# Reading a Predicted Antibody Interface on a CULT Domain-Containing Protein

The target is a bacterial CULT domain-containing protein, and the binder is an antibody Fv with a heavy chain (H:) and a light chain (L:), each numbered sequentially from its first residue.

Target sequence: MSSTITTTRTARVDRTPLLLREPRSSGGAGLPDTAPGDETEVKDAAPLVCRRCRTVITGRDQAIVVNDAHLHAFFNPAGVVYEIRCFRQAPGCFIHGRPTTEFTWFNGYSWQFCLCSTCMTHLGWFFSAADFSFYGLIGNRLDAG

Starting binder: VH: DVQLQESGPSLVKPSQTLSLTCSVTGDSITNQAWSWIRKFPGNRLEYMGYVTINGRAFYNPSLKSRISITRDTSKNQYYLDLNSVTTEDTATYYCANYNQEYWGQGTLVTVSA VL: DIVLTQSPATLSVTPGNSVSLSCRASQSLIMFLHWYQQKSHESPRLLIKYIFQRVSGIPSRFRGRGRGTRFRLSINSVETEDFGMYFCQQTFNFPFTFGGGTKLEIK

Structure prediction before any mutation:
């Protein structure tokens, strides 16, 4: 058992993350970022905000497919089910903790906790691999902005 | 309805600590995050840092260990301390909420011997 | 740090004419770009957030546009109250940074 540097208050036990499981599909690349900046593009860039404090976390245009799905349902050993959505970037997140592969939901990725940058609510995880990374955000902790 | 007001000295000597207070009225400081921003002569703005809803602070790396942002929720105030100032710290200092819709009027602080 | 380059540095305009101010970012900002106005002896005033969202109370003559690394603030039919400094700001990566400003002045 490695000394897991899970220093976030919302994560678990101080030694290991909870086991996460569950597939829906496999992943692909996100959308191209070719949309112009006129008003017809506003809907695609619509903000997603922290449900607790309304800080803007990401945009809907950041939604991507990972392991063939945007939406994934996973559970941890405590029986908590997380419905997570995948995003390319989430500037409103503060990434916390050392990367670890223990109990990762995405094979080949390490993860770190993602917290709201202003209220520190646990919003999900930052997943990283050699040349690719993404945010898995808990859908019911975000709202349309 | 939210109003912010900076207070503190207008003149500070080099090597001293610049200490400013932001007094907030119209809302509790525990309801959002709060920032310090400064404007140098020549119209250059610098985001100095912010304090989160739970009291954790984040600082611009350019200020390194010289900066401290704290708050006193019982007084509905938050504070800036900037250590070891030089003449290059002469600026107008603003407090603002995190999303920067509400700003104080600003206070000019001159660092001079 | 993300660099924001504003142009022109100074823009002289006769009231009633329209102008467009430019802000260019050193990397993509998604939607995390905001515009401020600062008149002499006043605090900055947020005009537009997230590229094109006018803040409550901002006149419709102010319009933002852009994406990625290129952004503009348009002011249709400039009024005498509009003269002053305009800054763009990014909140994509901390530390947040501002452009160098565009001074809008009477011709």
């Amino acid at each position: 058992m490695s000394s897991t540097i899970t220093t976030t208050r919302t994560a678990r036990v101080d030694r290991t993350p909870l086991l996460l499981r569950e597939p829906r599909s496999s992943g692909g690349a996100g959308l191209p970022d070719t949309a112009p900046g006129d008003e017809t593009e506003v809907k695609d860039a619509a903000p997603l905000v922290c449900r607790r404090c309304r800080t803007v976390i990401t945009g809907r245009d950041q939604a991507i497919v990972v392991n063939d799905a945007h939406l994934h349902a996973f559970f941890n050993p405590a029986g908590v089910v997380y419905e997570i959505r995948c995003f390319r970037q989430a500037p409103g997140c503060f990434i916390h903790g050392r990367p670890t592969t223990e109990f990762t939901w995405f094979n080949g990725y390490s993860w770190q906790f993602c917290l709201c940058s202003t209220c520190m609510t646990h919003l999900g995880w930052f997943f990283s691999a050699a040349d690719f990374s993404f945010y898995g955000l808990i859908g019911n902790r975000l709202d349309a902005g | 309805d939210v109003q912010l007001q900076e207070s503190g000295p207008s003149l500070v000597k080099p090597s001293q600590t610049l200490s400013l207070t932001c007094s907030v009225t119209g809302d509790s400081i525990t309801n959002q995050a709060w920032s310090w921003i400064r404007k140098f002569p020549g119209n250059r703005l610098e985001y100095m840092g912010y304090v989160t809803i739970n009291g954790r602070a984040f600082y611009n790396p350019s200020l390194k260990s010289r900066i401290s942002i704290t708050r006193d929720t019982s007084k509905n105030q938050y504070y800036l301390d900037l250590n070891s100032v030089t003449t290059e710290d002469t600026a107008t200092y603003y407090c603002a909420n995190y999303n920067q819709e509400y700003w104080g009027q600003g206070t000019l602080v001159t660092v001079s011997a | 740090d993300i660099v924001l380059t504003q142009s022109p540095a100074t823009l002289s305009v006769t009231p009633g004419n329209s102008v467009s101010l430019s802000c260019r970012a050193s990397q993509s900002l998604i939607m995390f770009l905001h515009w401020y106005q600062q008149k002499s002896h006043e605090s900055p005033r947020l005009l537009i957030k997230y590229i094109f969202q006018r803040v409550s109370g901002i006149p419709s003559r102010f319009r933002g546009r852009g994406r990625g690394t290129r952004f503009r603030l348009s002011i249709n039919s400039v009024e005498t109250e509009d003269f002053g400094m305009y800054f763009c700001q990014q909140t994509f990566n901390f530390p947040f940074t501002f452009g160098g400003g565009t001074k809008l002045e009477i011709k």

Every structure and every binding effect described here is computed; none has been measured.

## 1. H:I53M

Problem: In CDR-H2, does the mutation H:I53M impair binding of this binder to the target?

Solution: No, it is predicted to improve binding, and H:Met53 joins the running best. Ile53 makes a backbone-to-backbone hydrogen bond with the target's Thr118 and rests its side chain against Thr118 and Cys119. Met53 keeps all of this, so the contacts don't explain the gain. One inference is that methionine's unbranched, flexible chain suits the same spot better.

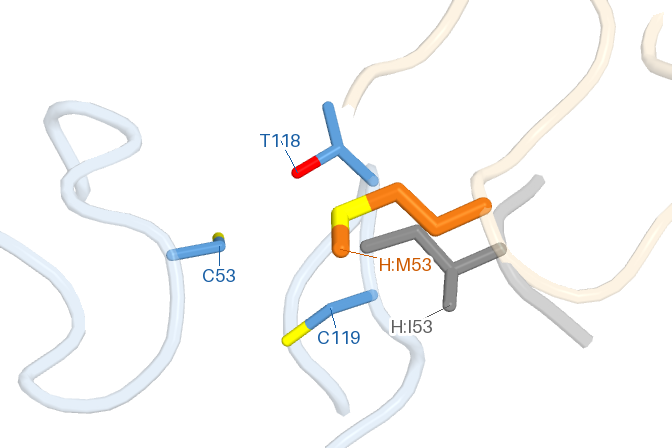
Close-up of H:I53M beside the target's Cys53, Thr118 and Cys119, with the old side chain in gray, the new one in orange and the target's residues in blue. Dashes in these pictures mark polar contacts in a single prediction; the description keeps to bonds found in a majority of the models.

## 2. H:Y98S/L:F92H

Problem: Indicate whether H:Y98S/L:F92H, one mutation in CDR-H3 and one in CDR-L3, raises, lowers or preserves binding to the target.

Solution: Lowers it, by a large predicted margin, so the running best is unchanged. H:Tyr98 lies against the target's Thr118, and Ser98 hardly reaches it, probably because serine is so much smaller. L:Phe92 sits on Gln89 and Pro91; His92 keeps Pro91 and hydrogen-bonds to Gln89. The pose also shifts, and L:Met31 loses Gly59. The two mutations are not separated here.

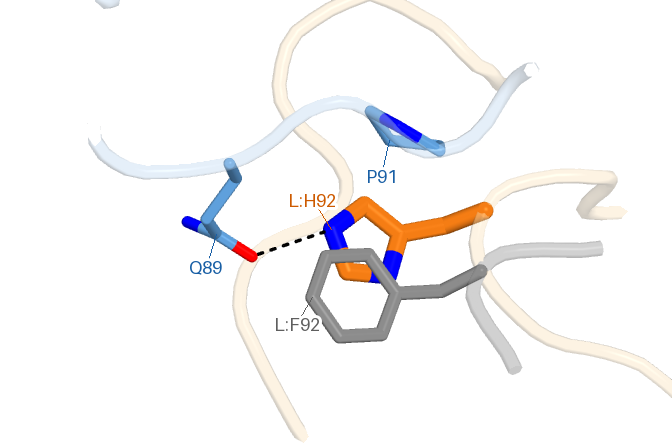
Close-up of L:F92H with the target's Gln89 and Pro91.

## 3. H:Y50S/L:F52L

Problem: Would the H:Y50S/L:F52L variant, changed in CDR-H2 and CDR-L2, hurt the binder's grip on the target?

Solution: Yes, it is predicted to weaken binding greatly, and neither mutation is kept. In the running best, the H:Tyr50 side chain hydrogen-bonds to the backbone of the target's Ser117, while L:Phe52 has no lasting contact. The variant's modelled pose is too uncertain to read new contacts from. Serine may simply be too short to replace tyrosine's hydrogen bond, but the pair is tested only together.

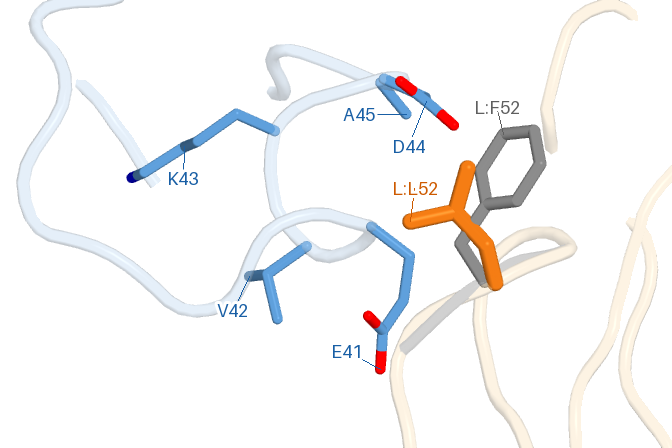
Close-up of L:F52L, laid onto the earlier design's pose, near the target's Glu41, Val42, Lys43, Asp44 and Ala45.

## 4. L:R54G/L:F92D

Problem: If the binder carried L:R54G/L:F92D, in CDR-L2 and CDR-L3, would its binding to the target get stronger?

Solution: No, it is predicted to weaken severely instead, and the running best stands. L:Arg54 has no lasting target contact to lose. L:Phe92 covers the target's Gln89 and Pro91, and aspartate is smaller and negatively charged, a plausible mismatch for that aromatic contact. The variant's pose is unreliable, so the loss can't be traced to one mutation.

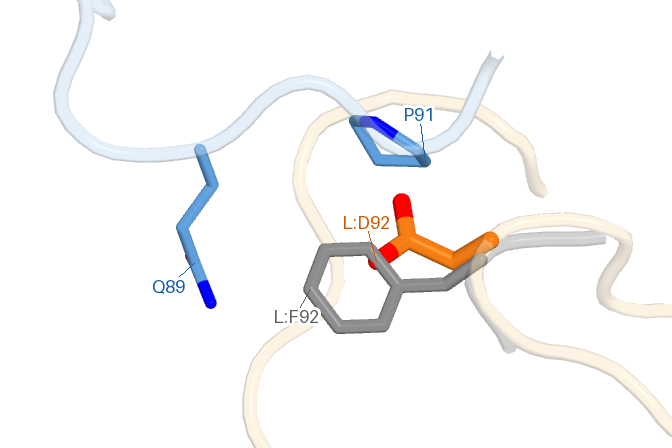
Close-up of L:F92D, laid onto the earlier design's pose, with the target's Gln89 and Pro91.

## 5. H:R56M/L:I30Q/L:T91Q

Problem: Does H:R56M/L:I30Q/L:T91Q, spread over CDR-H2, CDR-L1 and CDR-L3, impair binding of this binder to the target?

Solution: Yes, binding is predicted to be badly impaired, and all three mutations are dropped. Beforehand, H:Arg56 lies along the target's Phe94, L:Ile30 nestles among Gln62, Gln89 and Pro91, and L:Thr91 makes only a light touch on Pro91. Polar glutamine may be a poor stand-in for isoleucine's hydrophobic surface. With no dependable pose for the variant, the shares of blame stay open.

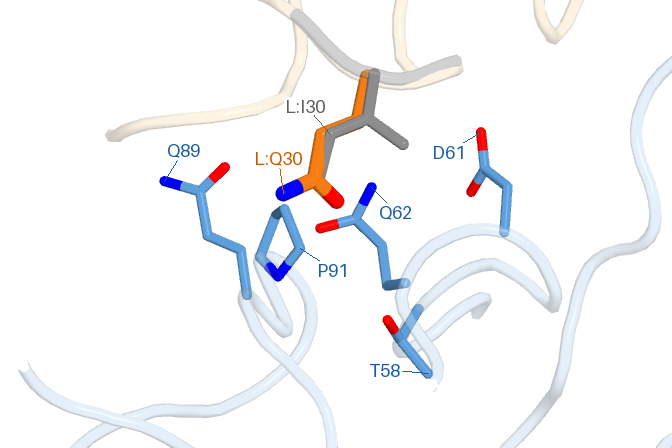
Close-up of L:I30Q, laid onto the earlier design's pose, with the target's Thr58, Asp61, Gln62, Gln89 and Pro91.

## 6. H:R56W

Problem: Indicate whether H:R56W, in CDR-H2, raises, lowers or preserves binding to the target.

Solution: Preserves it: the prediction is about level, so the running best keeps H:Arg56. Arginine touches the target's Phe94; the broad tryptophan touches Phe94, His96 and Met120 after a shift in pose. The extra contacts bring no clear predicted gain, a reminder that more contact need not mean tighter binding.

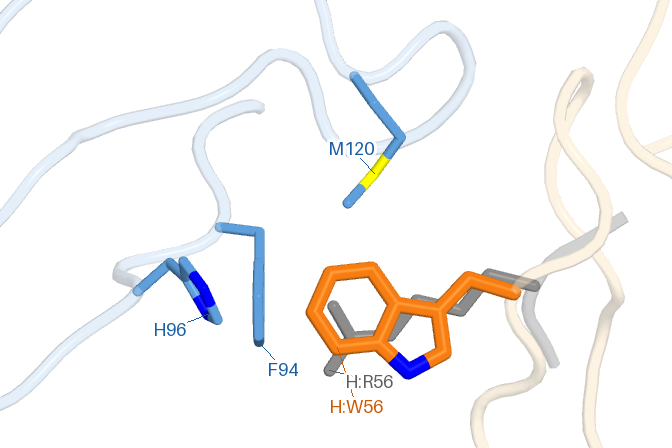
Close-up of H:R56W with the target's Phe94, His96 and Met120.

## 7. H:R56W/L:F52G

Problem: Would the H:R56W/L:F52G variant, changed in CDR-H2 and CDR-L2, hurt the binder's grip on the target?

Solution: No, it is predicted to improve it, and both mutations enter the running best. H:Trp56 again reaches the target's Phe94, His96 and Met120. Since that mutation alone is about neutral in round 6, the gain appears when L:F52G is added, though L:F52G is never tried alone. Neither Phe52 nor Gly52 holds a lasting target contact, so the contacts leave the benefit unexplained.

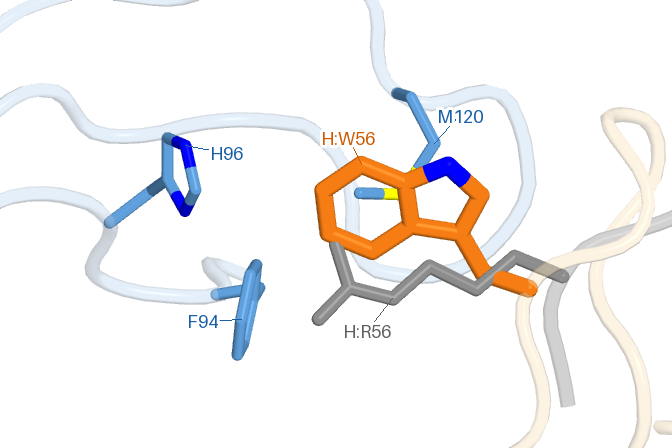
Close-up of H:R56W in the double variant, with the target's Phe94, His96 and Met120.

## 8. H:F58M/L:I30D

Problem: If the binder carried H:F58M/L:I30D, in CDR-H2 and CDR-L1, would its binding to the target get stronger?

Solution: No, a large predicted loss follows instead, and the running best is retained. H:Phe58 meets the target's Phe94, and L:Ile30 meets Gln62, Gln89 and Pro91. Aspartate puts a negative charge where isoleucine offers a hydrophobic surface, which may be costly. The new pose is too doubtful to show what replaces these contacts, and the mutations are not separated.

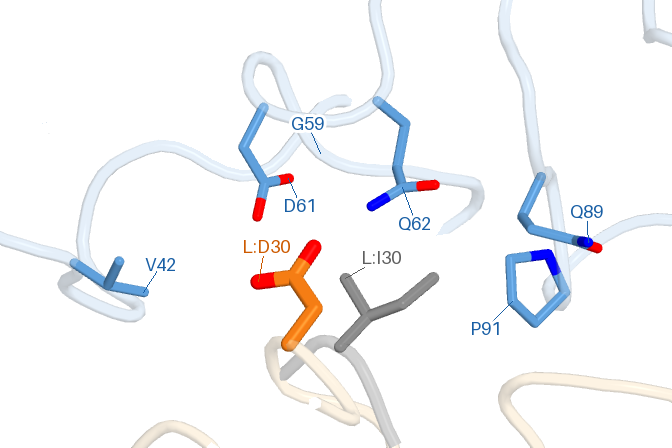
Close-up of L:I30D with the target's Val42, Gly59, Asp61, Gln62, Gln89 and Pro91.

## 9. H:F58W/L:I30V/L:M31I

Problem: Does H:F58W/L:I30V/L:M31I, with one mutation in CDR-H2 and two in CDR-L1, impair binding of this binder to the target?

Solution: Yes, binding is predicted to be heavily impaired, and nothing is carried forward. H:Trp58 still meets the target's Phe94. L:Val30 keeps Gln62 but loses Gln89 and Pro91, in line with its shorter side chain. L:Ile31 keeps Ala45 and Pro47 but loses Thr58 and Gly59. The pose shifts, bringing a hydrogen bond from H:Asn54 to the backbone of Cys119 and contact between L:Phe32 and Thr58. These gains don't rescue the trio.

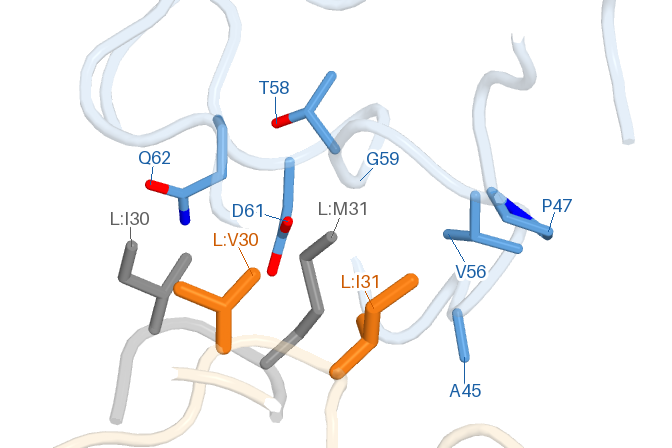
Close-up of L:M31I and L:I30V with the target's Ala45, Pro47, Val56, Thr58, Gly59, Asp61 and Gln62.

## 10. H:Y50S/L:I51F/L:F92M

Problem: Indicate whether H:Y50S/L:I51F/L:F92M, in CDR-H2, CDR-L2 and CDR-L3, raises, lowers or preserves binding to the target.

Solution: Lowers it, again by a large predicted margin, leaving the running best as it was. H:Ser50 loses the hydrogen bond to the backbone of the target's Ser117, plausibly because it is too short. L:Phe51 gains Val42 and Ala45, and L:Met92 keeps Gln89 and Pro91. As the pose shifts, H:Tyr98 also loses Thr118. The visible losses are on the heavy chain, but no mutation is isolated.

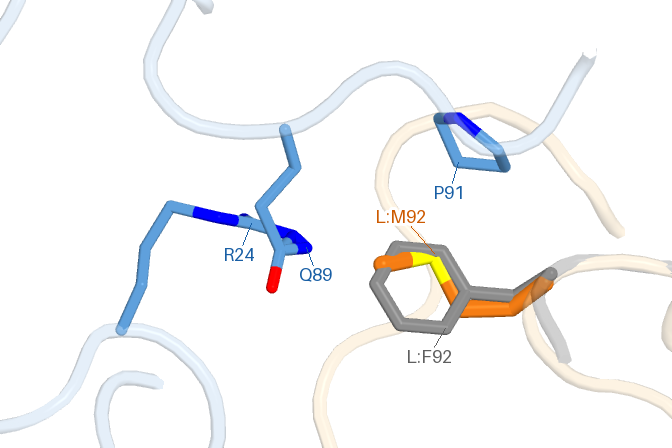
Close-up of L:F92M, with the old binder laid onto the new pose, near the target's Arg24, Gln89 and Pro91.

## 11. H:N99S/L:S28G/L:I51A

Problem: Would the H:N99S/L:S28G/L:I51A variant, changed in CDR-H3, CDR-L1 and CDR-L2, hurt the binder's grip on the target?

Solution: No, it is predicted to improve it, and all three mutations join the running best. None of these positions has a lasting target contact before or after, and each side chain becomes smaller. The pose shifts, and L:Arg67, in the framework, forms a salt bridge with the target's Asp61. That pairing of opposite charges may help, but which mutation matters is unknown.

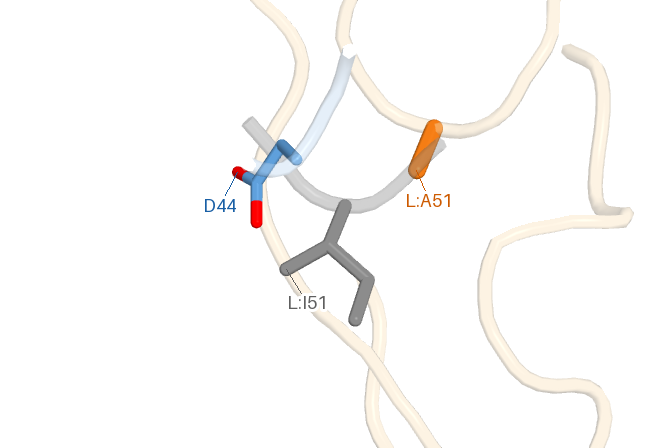
Close-up of L:I51A near the target's Asp44.

## 12. H:A33S/H:M53S/L:T91F

Problem: If the binder carried H:A33S/H:M53S/L:T91F, in CDR-H1, CDR-H2 and CDR-L3, would its binding to the target get stronger?

Solution: No, it is predicted to become far weaker, and the running best holds. H:Ser33 only grazes the target's Thr118, where Ala33 sat firmly. H:Ser53 loses methionine's backbone hydrogen bond with Thr118 and most of its contact with Thr118 and Cys119; serine's smaller side chain may cover too little here. L:Phe91 finds no lasting contact. H:Tyr50 loses its hydrogen bond to Ser117, and H:Tyr98 loses Thr118. The mutations' shares cannot be divided.

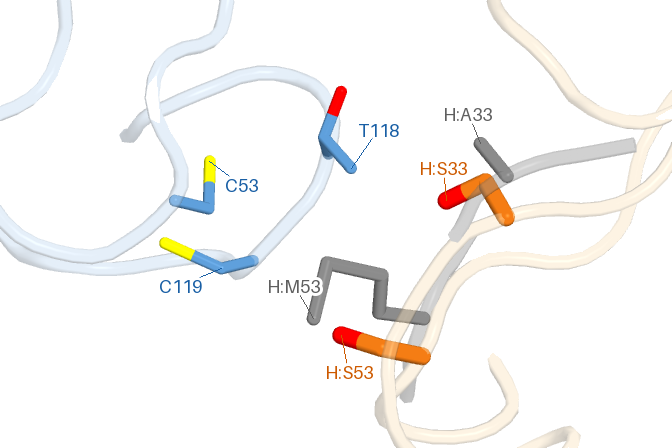
Close-up of H:M53S and H:A33S with the target's Cys53, Thr118 and Cys119.

## 13. L:M31L

Problem: Does L:M31L, in CDR-L1, impair binding of this binder to the target?

Solution: Yes, binding is predicted to be impaired, plainly though not drastically, and L:Met31 stays. Methionine lies against the target's Pro47 and Gly59. Leucine loses both and only brushes Ala45, while the pose shifts. Leucine's shorter, branched side chain may not reach as well. As the only mutation, it accounts for the whole predicted drop.

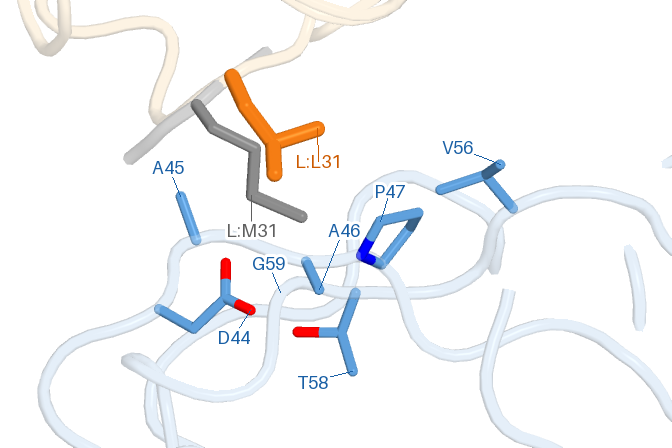
Close-up of L:M31L with the target's Asp44, Ala45, Ala46, Pro47, Val56, Thr58 and Gly59.

## 14. H:M53L/H:W56I/H:Y98Q

Problem: Indicate whether H:M53L/H:W56I/H:Y98Q, two mutations in CDR-H2 and one in CDR-H3, raises, lowers or preserves binding to the target.

Solution: Lowers it, by a plain predicted margin, and none is kept. H:Leu53 preserves methionine's contacts with the target's Thr118 and Cys119, including the backbone hydrogen bond. H:Trp56, now only lightly touching Thr7 and Arg9, gives way to Ile56 on Met120. H:Tyr98 has a hydrogen bond to Ser117 and contact with Thr118; Gln98, lacking an aromatic ring, makes only faint contacts with Cys53, Thr55 and Thr118. H:Ala33 also loses Thr118 as the pose shifts. Tyr98 is the likeliest weak point, but this is not isolated.

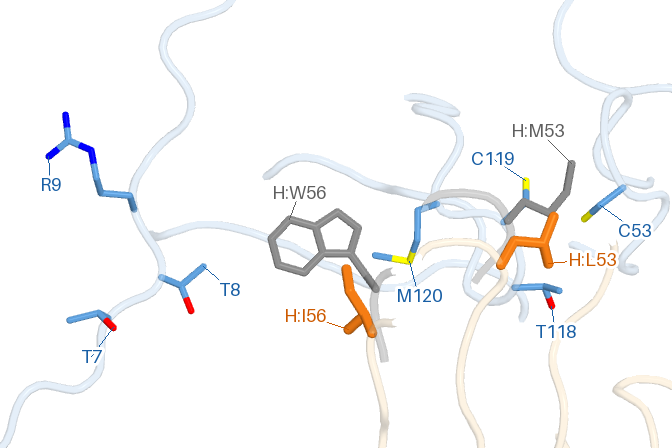
Close-up of H:W56I and H:M53L with the target's Thr7, Thr8, Arg9, Cys53, Thr118, Cys119 and Met120.

## 15. H:N54D/H:F58M

Problem: Would the H:N54D/H:F58M variant, with both mutations in CDR-H2, hurt the binder's grip on the target?

Solution: Yes, it is predicted to weaken binding greatly, so the running best remains. H:Asn54 moves from the target's Met120 to His96 on becoming aspartate. H:Phe58 leaves Phe94, and Met58 has just a light touch on Ile95; methionine has no aromatic ring to offer Phe94. The binder settles in a different pose, so the loss can't be assigned to either mutation.

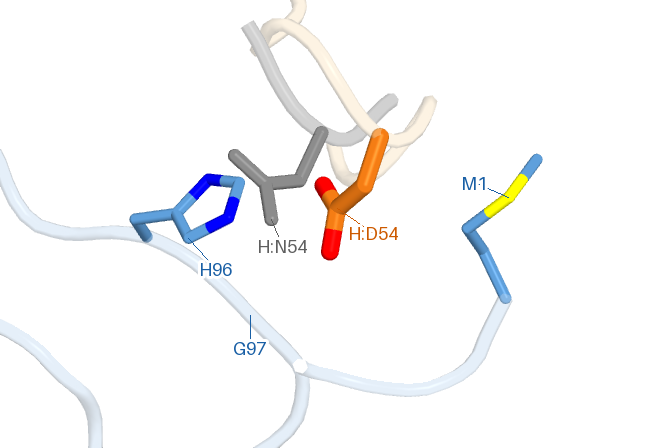
Close-up of H:N54D, with the old binder laid onto the new pose, near the target's Met1, His96 and Gly97.

## 16. H:Y98P/L:I30L

Problem: If the binder carried H:Y98P/L:I30L, in CDR-H3 and CDR-L1, would its binding to the target get stronger?

Solution: No, it is predicted to weaken sharply instead, and neither mutation is adopted. L:Leu30 keeps isoleucine's contacts with the target's Gln62, Gln89 and Pro91. H:Pro98 loses both the hydrogen bond to Ser117 and the contact with Thr118, as expected of a residue with neither tyrosine's ring nor its hydroxyl. H:Ala33 loses Thr118 too, as the pose shifts. The contacts point toward H:Y98P without proving it.

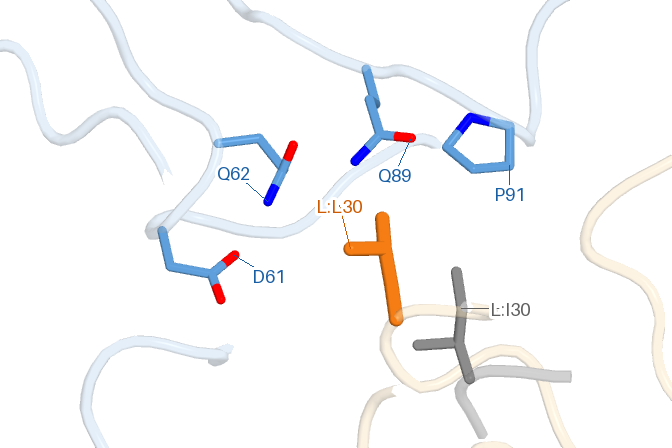
Close-up of L:I30L with the target's Asp61, Gln62, Gln89 and Pro91.

## 17. H:M53K/H:F58L/L:F32L

Problem: Does H:M53K/H:F58L/L:F32L, two mutations in CDR-H2 and one in CDR-L1, impair binding of this binder to the target?

Solution: Yes, binding is predicted to be strongly impaired, and the running best is unchanged. It has H:Met53 on the target's Thr118 and Cys119, H:Phe58 on Phe94, and L:Phe32 on Val56 and Pro91. The variant removes two aromatic rings and adds a positive charge, any of which could hurt. Its pose is too uncertain to say which does.

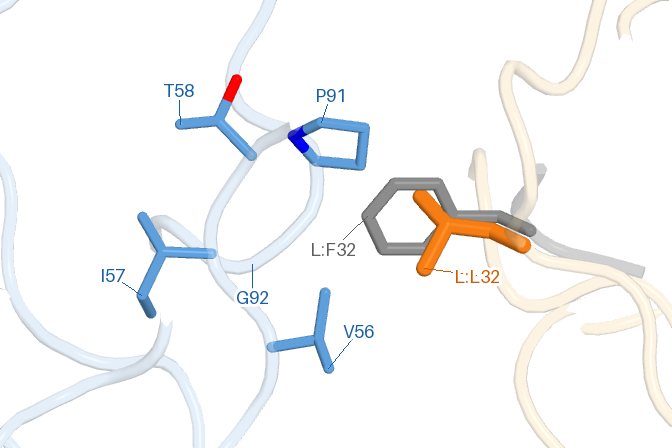
Close-up of L:F32L with the target's Val56, Ile57, Thr58, Pro91 and Gly92.

## The overall best

The best design is the running best set in round 11. It carries H:I53M, H:R56W, H:N99S, L:S28G, L:I51A and L:F52G, and is predicted to bind far better than the starting binder.

Final binder: VH: DVQLQESGPSLVKPSQTLSLTCSVTGDSITNQAWSWIRKFPGNRLEYMGYVTMNGWAFYNPSLKSRISITRDTSKNQYYLDLNSVTTEDTATYYCANYSQEYWGQGTLVTVSA VL: DIVLTQSPATLSVTPGNSVSLSCRASQGLIMFLHWYQQKSHESPRLLIKYAGQRVSGIPSRFRGRGRGTRFRLSINSVETEDFGMYFCQQTFNFPFTFGGGTKLEIK

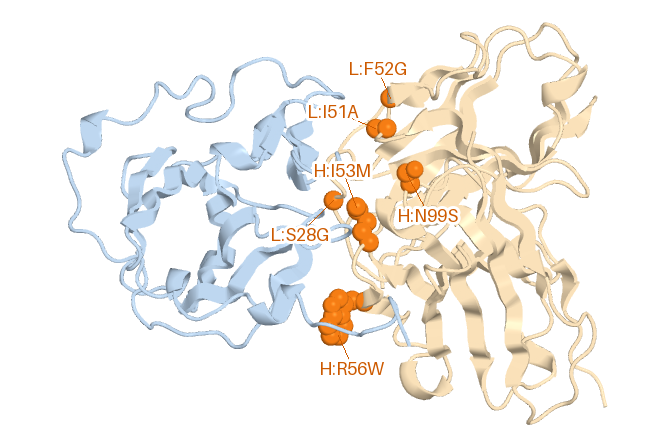
The whole final complex, with the target in pale blue, the binder in pale orange and the side chains that differ from the start as orange spheres.

## What this target wants from a binder

On the heavy chain, the predictions favor tyrosine at H:50 and H:98, where it hydrogen-bonds to the target's Ser117 and, from H:98, also covers Thr118. Every replacement tried at either position belongs to a losing variant. Small Ala33 and flexible Met53 suit the surface around Thr118 and Cys119; Met53 over isoleucine is a clean single-mutation result, while serine, leucine and lysine there lose only in company. Phe58 is the favored partner for Phe94. Position H:56 looks more tolerant, since arginine and tryptophan come out about level.

On the light chain, the predictions favor a hydrophobic surface: Ile30 and Phe92 around Gln89 and Pro91, Phe32 on Val56 and Pro91, and Met31 on Pro47 and Gly59. Only Met31 over leucine is tested alone. L:Arg67 may add a useful charge pairing with Asp61.

Best avoided are short or ringless side chains at the two tyrosines, and acidic ones at L:30 and L:92, though these warnings come from combined mutations. Where side chains have no lasting target contact, as at H:99, L:28, L:51 and L:52, smaller residues appear in the improved designs, for reasons the contacts don't reveal.